# Interface mutations in a helical minibinder against a Streptomyces cupin

The starting design was an 81-residue helical minibinder, modelled against the strands and loops of a cupin from Streptomyces.

Target sequence: MANEVAPAVIAATTSLPPELAVAAVPEDERVWVPQAPDVWFRPLLFNTVTGQWCNLLKVTAAGIVSRHRHPGAVFGYVIKGKWHYYEHPWVAEQGHFVYEPPGEIHTLAVPEDCAEMITFFNISGAMIYLDEENRNTGYEDVFTKIDMARAHYAANGLGADYVDQFIR

Starting design: SDEEERRRLRRDLMNNSAFQRFLRDNLARIRALGGLSDDEIIDILADRFINQFRDLFDGNPDLEEYGREYIKRYLRQLLGQ

Computed backbone of the complex, before any changes:
């Protein structure tokens, strides 16, 4: 006796965190959070369940942006301009996808012929900032990035709650 | 060289948690007092930063001036200028 079984119906679930879509061009330039002179980040997603965050990084002057190690993987996609790591021979240019394995030490720089660089980064775990002797000079994770954005939005008139839309 | 020292100083200043905490805390305090223009706030906080972290500059006036202008640019960004 052959039993024909109808395919299972895959029900939509209502228990998941809400979706998130963020416009490519911000309607309000105050969304850019200063990170350093000529360096800003724009939040896209703060995933507090996984300890990951996504942002755009904008750099408007040539030179070294950071020296760091990340204990988790990093994925990048170059939206505008270009950048490189001193430790590697390749240049990340517009349209390039970059995978950075955990544990690497990188010195990120924007070359002199690049007026503006914008790159999407998905970062897992942390950014451990280093000096030239590899001593720890700074630390960021999803929670410190939330705090930084919240403080900036409170100070610039968007309001402290503006960051909540990116938190999951 | 002087250029190499400036590049090292820039790198040491970027993404340093102690420096960012110092600037954010002092900015919040001085703004709460009221009565100062943005330019006055920037000058005061740059002076406080240079004094607090004087060892970064090795007593070199050119490095102090570079660091001061670097911090002032960051403060201008924080204040929306």
């Amino acid at each position: 006796m052959a039993n024909e079984v109808a395919p299972a119906v895959i029900a939509a679930t209502t228990s998941l965190p809400p979706e998130l879509a963020v416009a490519a061009v911000p309607e309000d330039e105050r969304v850019w959070v200063p990170q350093a002179p000529d360096v800003w980040f724009r939040p896209l997603l703060f995933n507090t369940v996984t300890g990951q965050w996504c942002n755009l990084l904008k750099v408007t002057a040539a030179g070294i942006v950071s020296r760091h190690r990340h204990p988790g993987a990093v994925f990048g996609y170059v939206i505008k301009g270009k950048w490189h790591y001193y430790e590697h021979p390749w240049v990340a240019e517009q349209g390039h996808f970059v995978y950075e394995p955990p544990g690497e030490i990188h010195t990120l720089a924007v070359p002199e012929d690049c007026a503006e660089m914008i790159t999407f980064f998905n970062i897992s775990g942390a950014m451990i900032y280093l000096d030239e002797e590899n001593r720890n000079t700074g630390y960021e994770d999803v929670f410190t990035k939330i705090d930084m954005a919240r403080a900036h939005y409170a100070a610039n008139g968007l309001g402290a709650d503006y960051v909540d839309q990116f938190i999951r | 060289s002087d250029e190499e020292e400036r590049r090292r100083l820039r790198r040491d200043l970027m993404n340093n948690s102690a420096f960012q905490r110092f600037l954010r805390d002092n900015l919040a305090r001085i703004r709460a007092l009221g009565g100062l223009s943005d330019d006055e706030i920037i000058d005061i906080l740059a002076d406080r930063f240079i004094n607090q972290f004087r060892d970064l500059f090795d007593g070199n006036p050119d490095l102090e001036e570079y660091g001061r202008e670097y911090i002032k640019r960051y403060l201008r960004q924080l204040l929306g200028q």

All structures and binding outcomes described here were predicted computationally, and none was measured.

Helix 1 of the binder placed R8 and R11 in salt bridges with target E132, while its R10 and R11 contacted target I64. Further along, binder M14 lay against target A36 and V65, and binder N15 against target Y129. At the turn into helix 2, binder N16 and S17 met the target strand around T137, and binder Q20 hydrogen-bonded to the backbone of target Q35. Helix 4 presented Y70, R73, Y74, Q77 and L78 to the target segment from P34 to W40.

Each step introduced mutations into the current lead, the best binder up to that point, which was initially the starting design.

## The turn between helices 1 and 2, and the face of helix 4

In step 1, M14R and Y70I gave what was predicted to be a far better binder than the starting design. Binder R14 kept the methionine's packing against target A36 and V65 and extended it to P37. It also formed a salt bridge with target D38 and hydrogen bonds to the backbone of target P37, A61, A62 and I64. Arginine plausibly suited this site because its aliphatic stem can pack while its charged tip donates hydrogen bonds to loop carbonyls. Binder I70 rested on target P37, as the tyrosine had. The contacts pointed to R14, although the mutations were not tested separately, and both were carried forward.

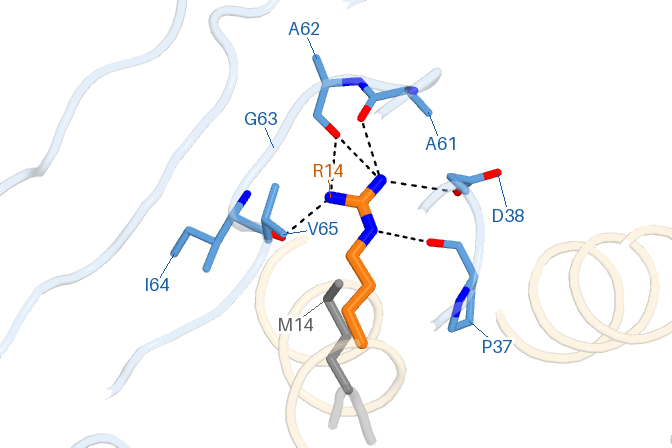
Binder mutation M14R near target P37, D38 and A61 to V65, with the old side chain in gray, the new one in orange and target residues in blue. In every panel, a dashed line is a polar contact in that particular model; the discussion ignores those that don't recur across predictions.

In the N15W and N16L variant of step 2, predicted recognition of the target was far poorer than in the current lead. In that lead, binder N15 had touched target S66, hydrogen-bonded to the backbone of target R67 and L130, and bonded through its own backbone to target T137. Binder N16 had also rested against T137. The variant could not be placed reliably on the target and was dropped. A bulky indole may have fitted poorly where a small amide linked neighbouring strands, but N16L could also have contributed.

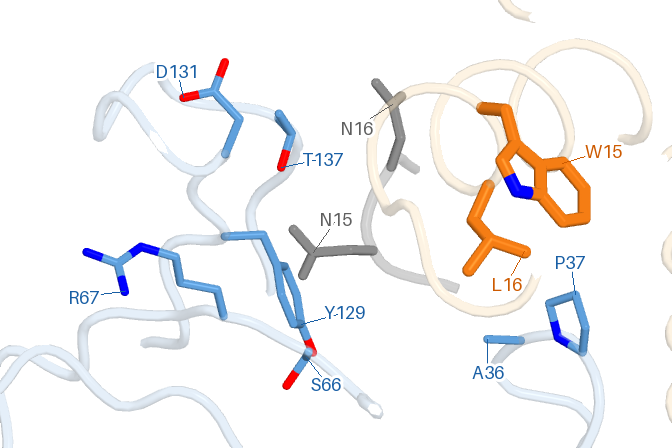
Binder mutations N15W and N16L, overlaid on the earlier design's pose, near target S66, R67, Y129 and T137.

Step 3, with S17L and Y74F, yielded a stronger predicted hit than the current lead. Binder L17 preserved the serine's main-chain hydrogen bond with target T137, gave up a further bond to that backbone, and gained packing against target Y129, G138, Y139 and E140. Leucine probably covered strand surface that serine was too small to reach. Binder F74 stayed on target A36 and P37 but touched Q35 in place of P34. Elsewhere, binder R24 gained hydrogen bonds to the backbone of target P34 and Q35. Both mutations were retained, with their separate contributions unresolved.

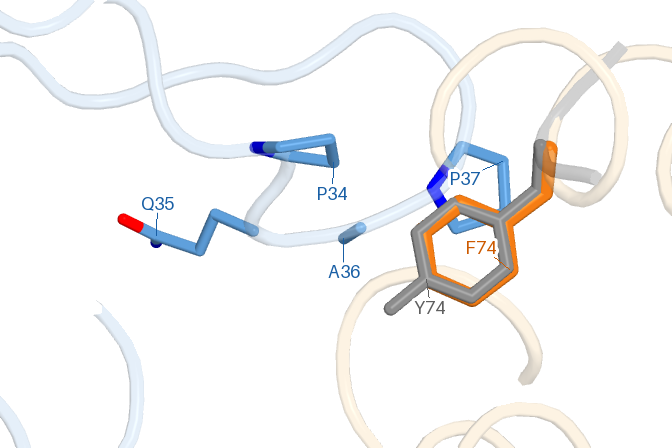
Binder mutation Y74F beside target P34, Q35, A36 and P37.

## The target segment from P34 to W40

Introducing R31M and Q77R in step 4 gave a poorer predicted binder than the current lead. Binder Q77 had packed against target P34, P37 and W40 while hydrogen-bonding to the backbone of A36 and D38. Arginine kept only the contacts with P34 and W40, suggesting that the shorter amide better matched the loop's geometry. Binder R31 had only grazed target A155, and M31 made no persistent contact. The salt bridge from binder R10 to target E112 also disappeared. Neither mutation was kept.

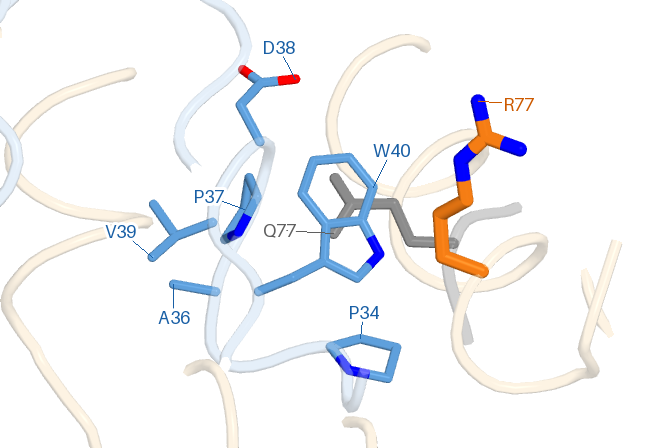
Binder mutation Q77R beside target P34, A36, P37, D38 and W40.

In step 5, the R10V and Q77F variant was expected to recognize the target far less well than the current lead. No dependable model of the complex emerged, and the lead stood. Valine could not reproduce the salt bridge from binder R10 to target E112, nor could phenylalanine supply the hydrogen bonds from binder Q77 to target A36 and D38. Either loss, or the bulk of the ring, might have been responsible.

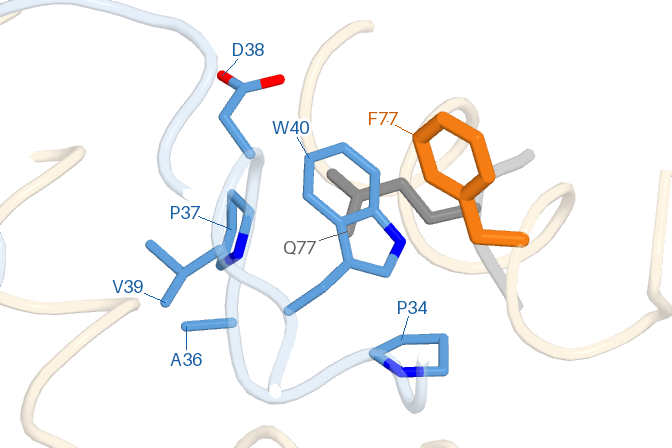
Binder mutation Q77F with target P34 and A36 to W40.

The binder with R14M and F74P, in step 6, was a far weaker predicted hit than the current lead and was discarded. Its position on the target was uncertain. Restoring methionine removed the group through which binder R14 had engaged target D38 and the surrounding backbone. Proline removed the ring that had covered target Q35, A36 and P37, and may also have distorted helix 4, since it lacks a backbone amide hydrogen.

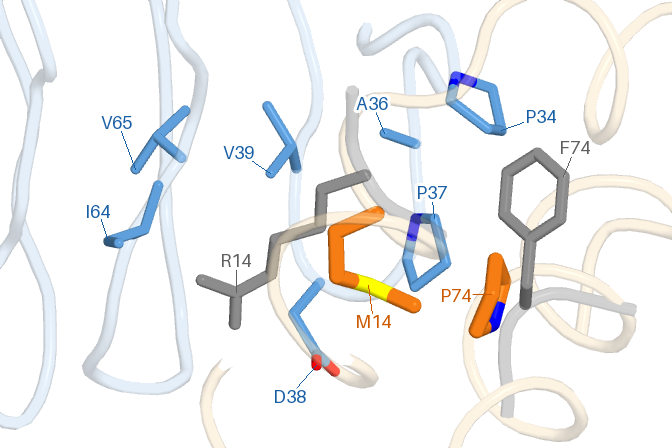
Binder mutations R14M and F74P, overlaid on the earlier design's pose, near target P34, A36, P37, D38, I64 and V65.

In step 7, R14E and R73K produced a far poorer binder than the current lead, according to the prediction. Binder E14 touched only target P37, having lost the arginine's backbone hydrogen bonds, its packing against target A36 and V65, and its salt bridge with target D38. Binder K73 maintained the bridge that R73 had made to D38. The likelier cause was therefore position 14, where a carboxylate would be repelled by a nearby acid and backbone carbonyls. The lead was unchanged.

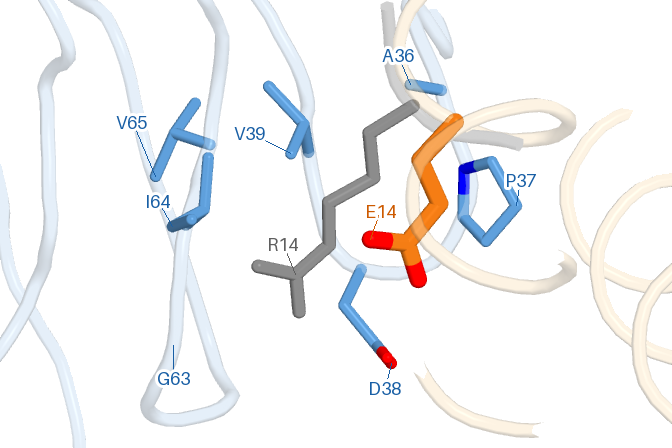
Binder mutation R14E near target A36 to V39 and G63 to V65.

In the Q20N and L78Q variant of step 8, computed recognition was poorer than in the current lead. Binder N20 still lay against target A36 and added a hydrogen bond to the backbone of target Q35, while binder Q78 touched target P34 as the leucine had. The contacts thus did not explain the decline, although a polar amide may be a less suitable partner for a proline ring. The pair was not adopted.

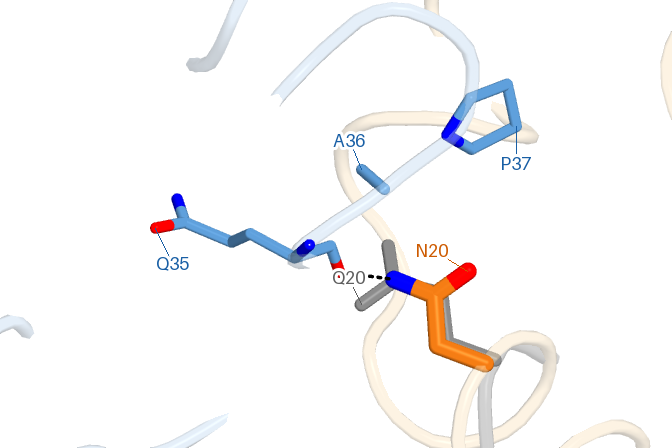
Binder mutation Q20N beside target Q35, A36 and P37.

With R10Y and F74L, step 9 gave a much weaker predicted hit than the current lead. The variant had no well-defined binding position and was set aside. Tyrosine removed the charge that had paired binder R10 with target E112, and leucine replaced the flat ring of binder F74 over target Q35, A36 and P37. Aromatic rings often pack well against proline, so that loss may have mattered, but the effects could not be separated.

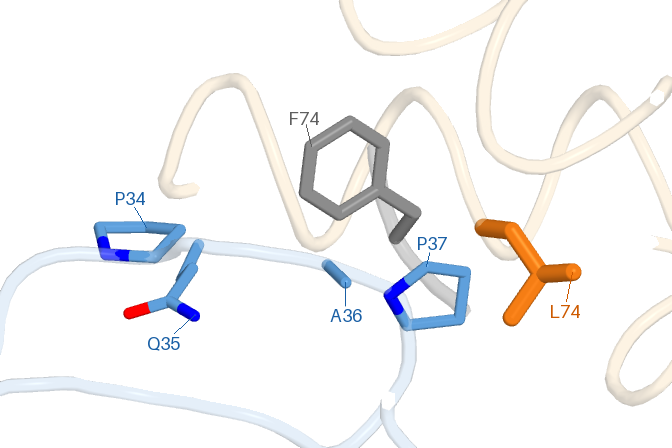
Binder mutation F74L beside target P34 to P37.

Q20L and D47S, introduced in step 10, gave a binder predicted to be better than the current lead. Binder L20 packed against target A36, as the glutamine had, and position 47 in helix 3 had no lasting target contact before or after. Binder R10 exchanged its bridge to target E112 for a hydrogen bond to the backbone of target A62, and binder F74 gained contact with target P34. Leucine may have been a better match for the alanine methyl group, though an indirect effect of D47S remained possible. Both mutations entered the lead.

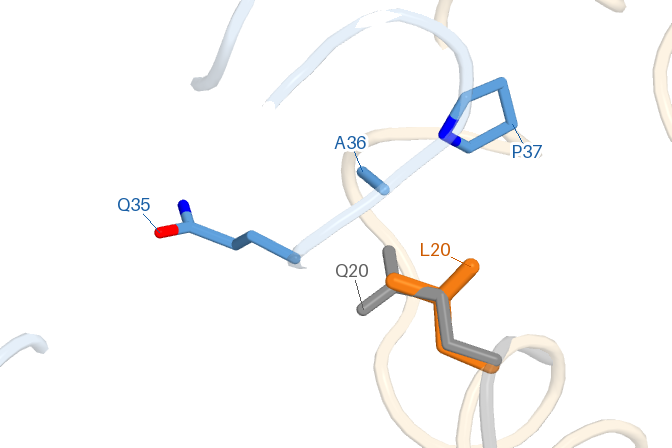
Binder mutation Q20L with target Q35, A36 and P37.

## The target strands around S66 and T137

In step 11, modelled recognition by the N15E and L17S variant was far poorer than by the current lead. Binder E15 kept the contacts with target S66 and R67 but lost the hydrogen bonds to target L130 and T137. Binder S17 only skimmed target T137 to Y139, whereas leucine had packed against target Y129, G138 and E140 and made a main-chain bond with T137. Binder N16 also lost its contact with T137. The whole turn appeared to loosen, perhaps because it lacked both an amide donor and a hydrophobic anchor. The variant was not kept.

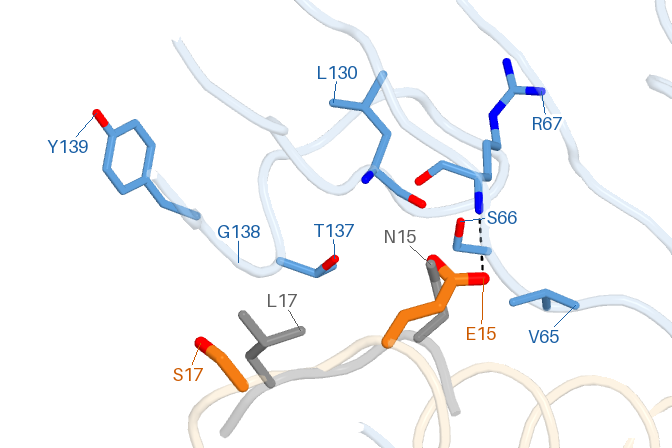
Binder mutations N15E and L17S near target S66, R67, L130 and T137 to Y139.

The step 12 binder, carrying N15S and R31Q, was a weaker predicted hit than the current lead. Binder S15 retained the contact with target S66 and the backbone bond to target T137, but not the hydrogen bonds to target R67 and L130, presumably because serine was too short. Binder Q31 lost the hydrogen bond that R31 made in this lead to the backbone of target A155. Either loss could have contributed, and the lead stood.

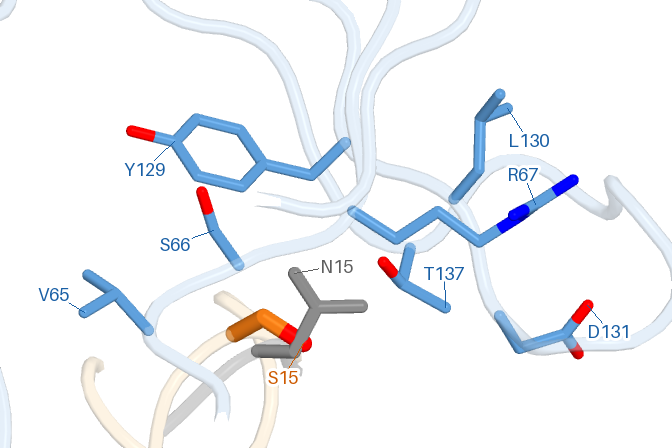
Binder mutation N15S among target V65 to R67, Y129 to D131 and T137.

## The target loops around D38, I64 and E132

In step 13, R14T and Q77Y gave what was expected to be a far poorer binder than the current lead. The complex could not be modelled with confidence, and both mutations were dropped. Threonine lacked the length and charge with which binder R14 had linked target D38 to the loop from A61 to I64. Tyrosine was probably unable to reproduce the hydrogen bonds from binder Q77 to the backbone of target A36 and D38.

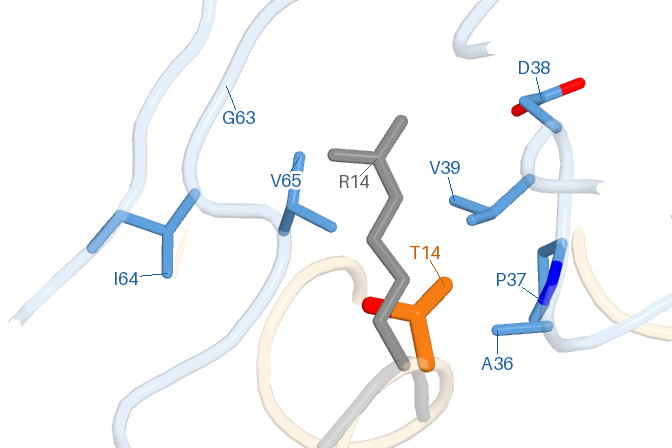
Binder mutation R14T, overlaid on the earlier design's pose, near target A36 to V39 and G63 to V65.

In the R14L and R73A variant of step 14, predicted recognition fell far below that of the current lead. Binder R14 and R73 had each formed a salt bridge with target D38, and neither replacement could offer a charge or a side-chain hydrogen bond. Leaving that aspartate unpaired was a plausible cause, although no reliable placement was available to confirm it. The lead was retained.

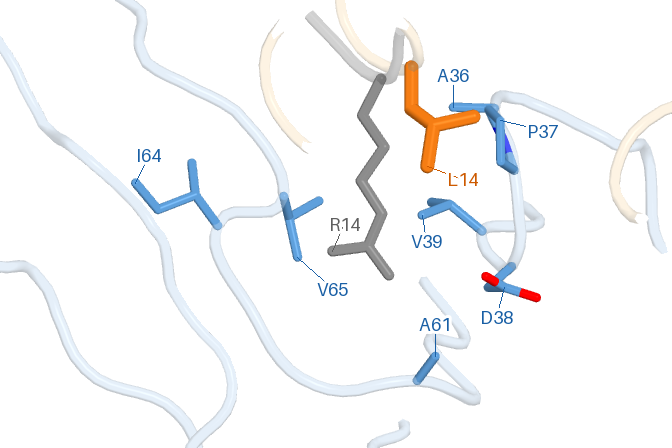
Binder mutation R14L, overlaid on the earlier design's pose, near target A36 to V39, A61, I64 and V65.

The binder with R11L and Q77W, in step 15, was computed to be a far weaker hit than the current lead and was not adopted. Its placement was again unresolved. Binder R11 had lain against target I64 and formed a salt bridge with target E132, which leucine could not preserve. Tryptophan may also have been too large for the site that binder Q77 occupied among target P34, P37 and W40.

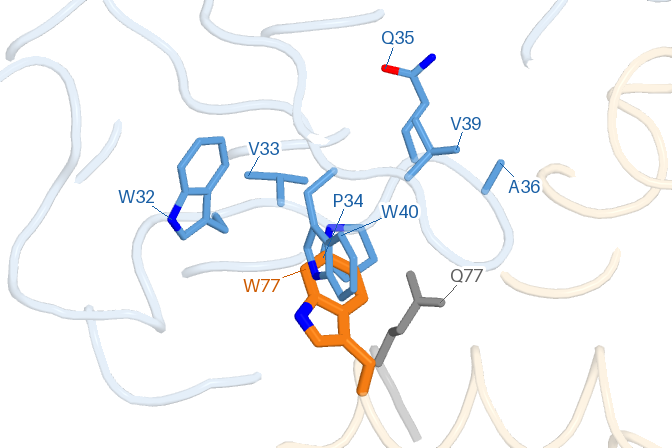
Binder mutation Q77W, overlaid on the earlier design's pose, near target W32 to A36, V39 and W40.

## The interface as a whole

The best design was the lead from step 10, which carried M14R, S17L, Q20L, D47S, Y70I and Y74F. It was predicted to bind far better than the starting design, and its interface was modelled with confidence.

Final design: SDEEERRRLRRDLRNNLAFLRFLRDNLARIRALGGLSDDEIIDILASRFINQFRDLFDGNPDLEEYGREIIKRFLRQLLGQ

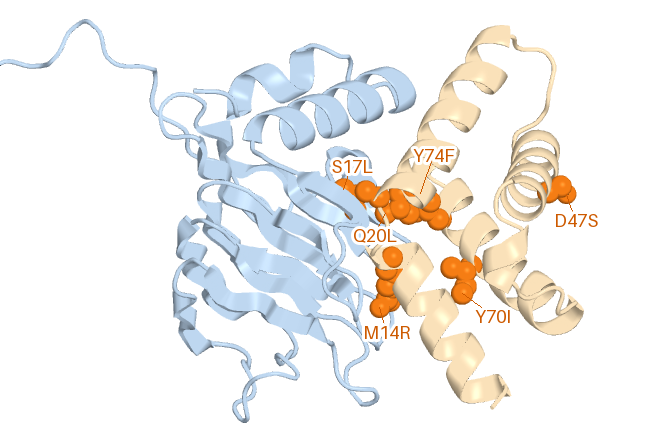
The whole final complex, with the target in pale blue, the binder in pale orange and side chains that differ from the start as orange spheres.

The predictions favored a binder that satisfied the target's exposed backbone with polar side chains of suitable length. Arginine at binder position 14 linked the target loops around D38 and A62, asparagine at 15 linked target R67 and L130, and glutamine at 77 engaged target A36 and D38. Positive charges at binder positions 11 and 73 complemented target E132 and D38, respectively. Around these polar contacts, the favored binder residues were nonpolar: leucine at 17 against the target strands at Y129 and G138, and leucines at 20 and 78, isoleucine at 70 and phenylalanine at 74 over target P34 to P37.

The predictions disfavored an acidic, short or nonpolar residue at binder position 14, replacement of the asparagine at 15, and an aromatic residue or arginine at 77. Variants with proline or leucine at 74, serine at 17 or glutamine at 78 also fared worse. Because mutations came in pairs, these preferences remained inferences, best supported at positions 14, 15 and 77, where several different replacements pointed the same way.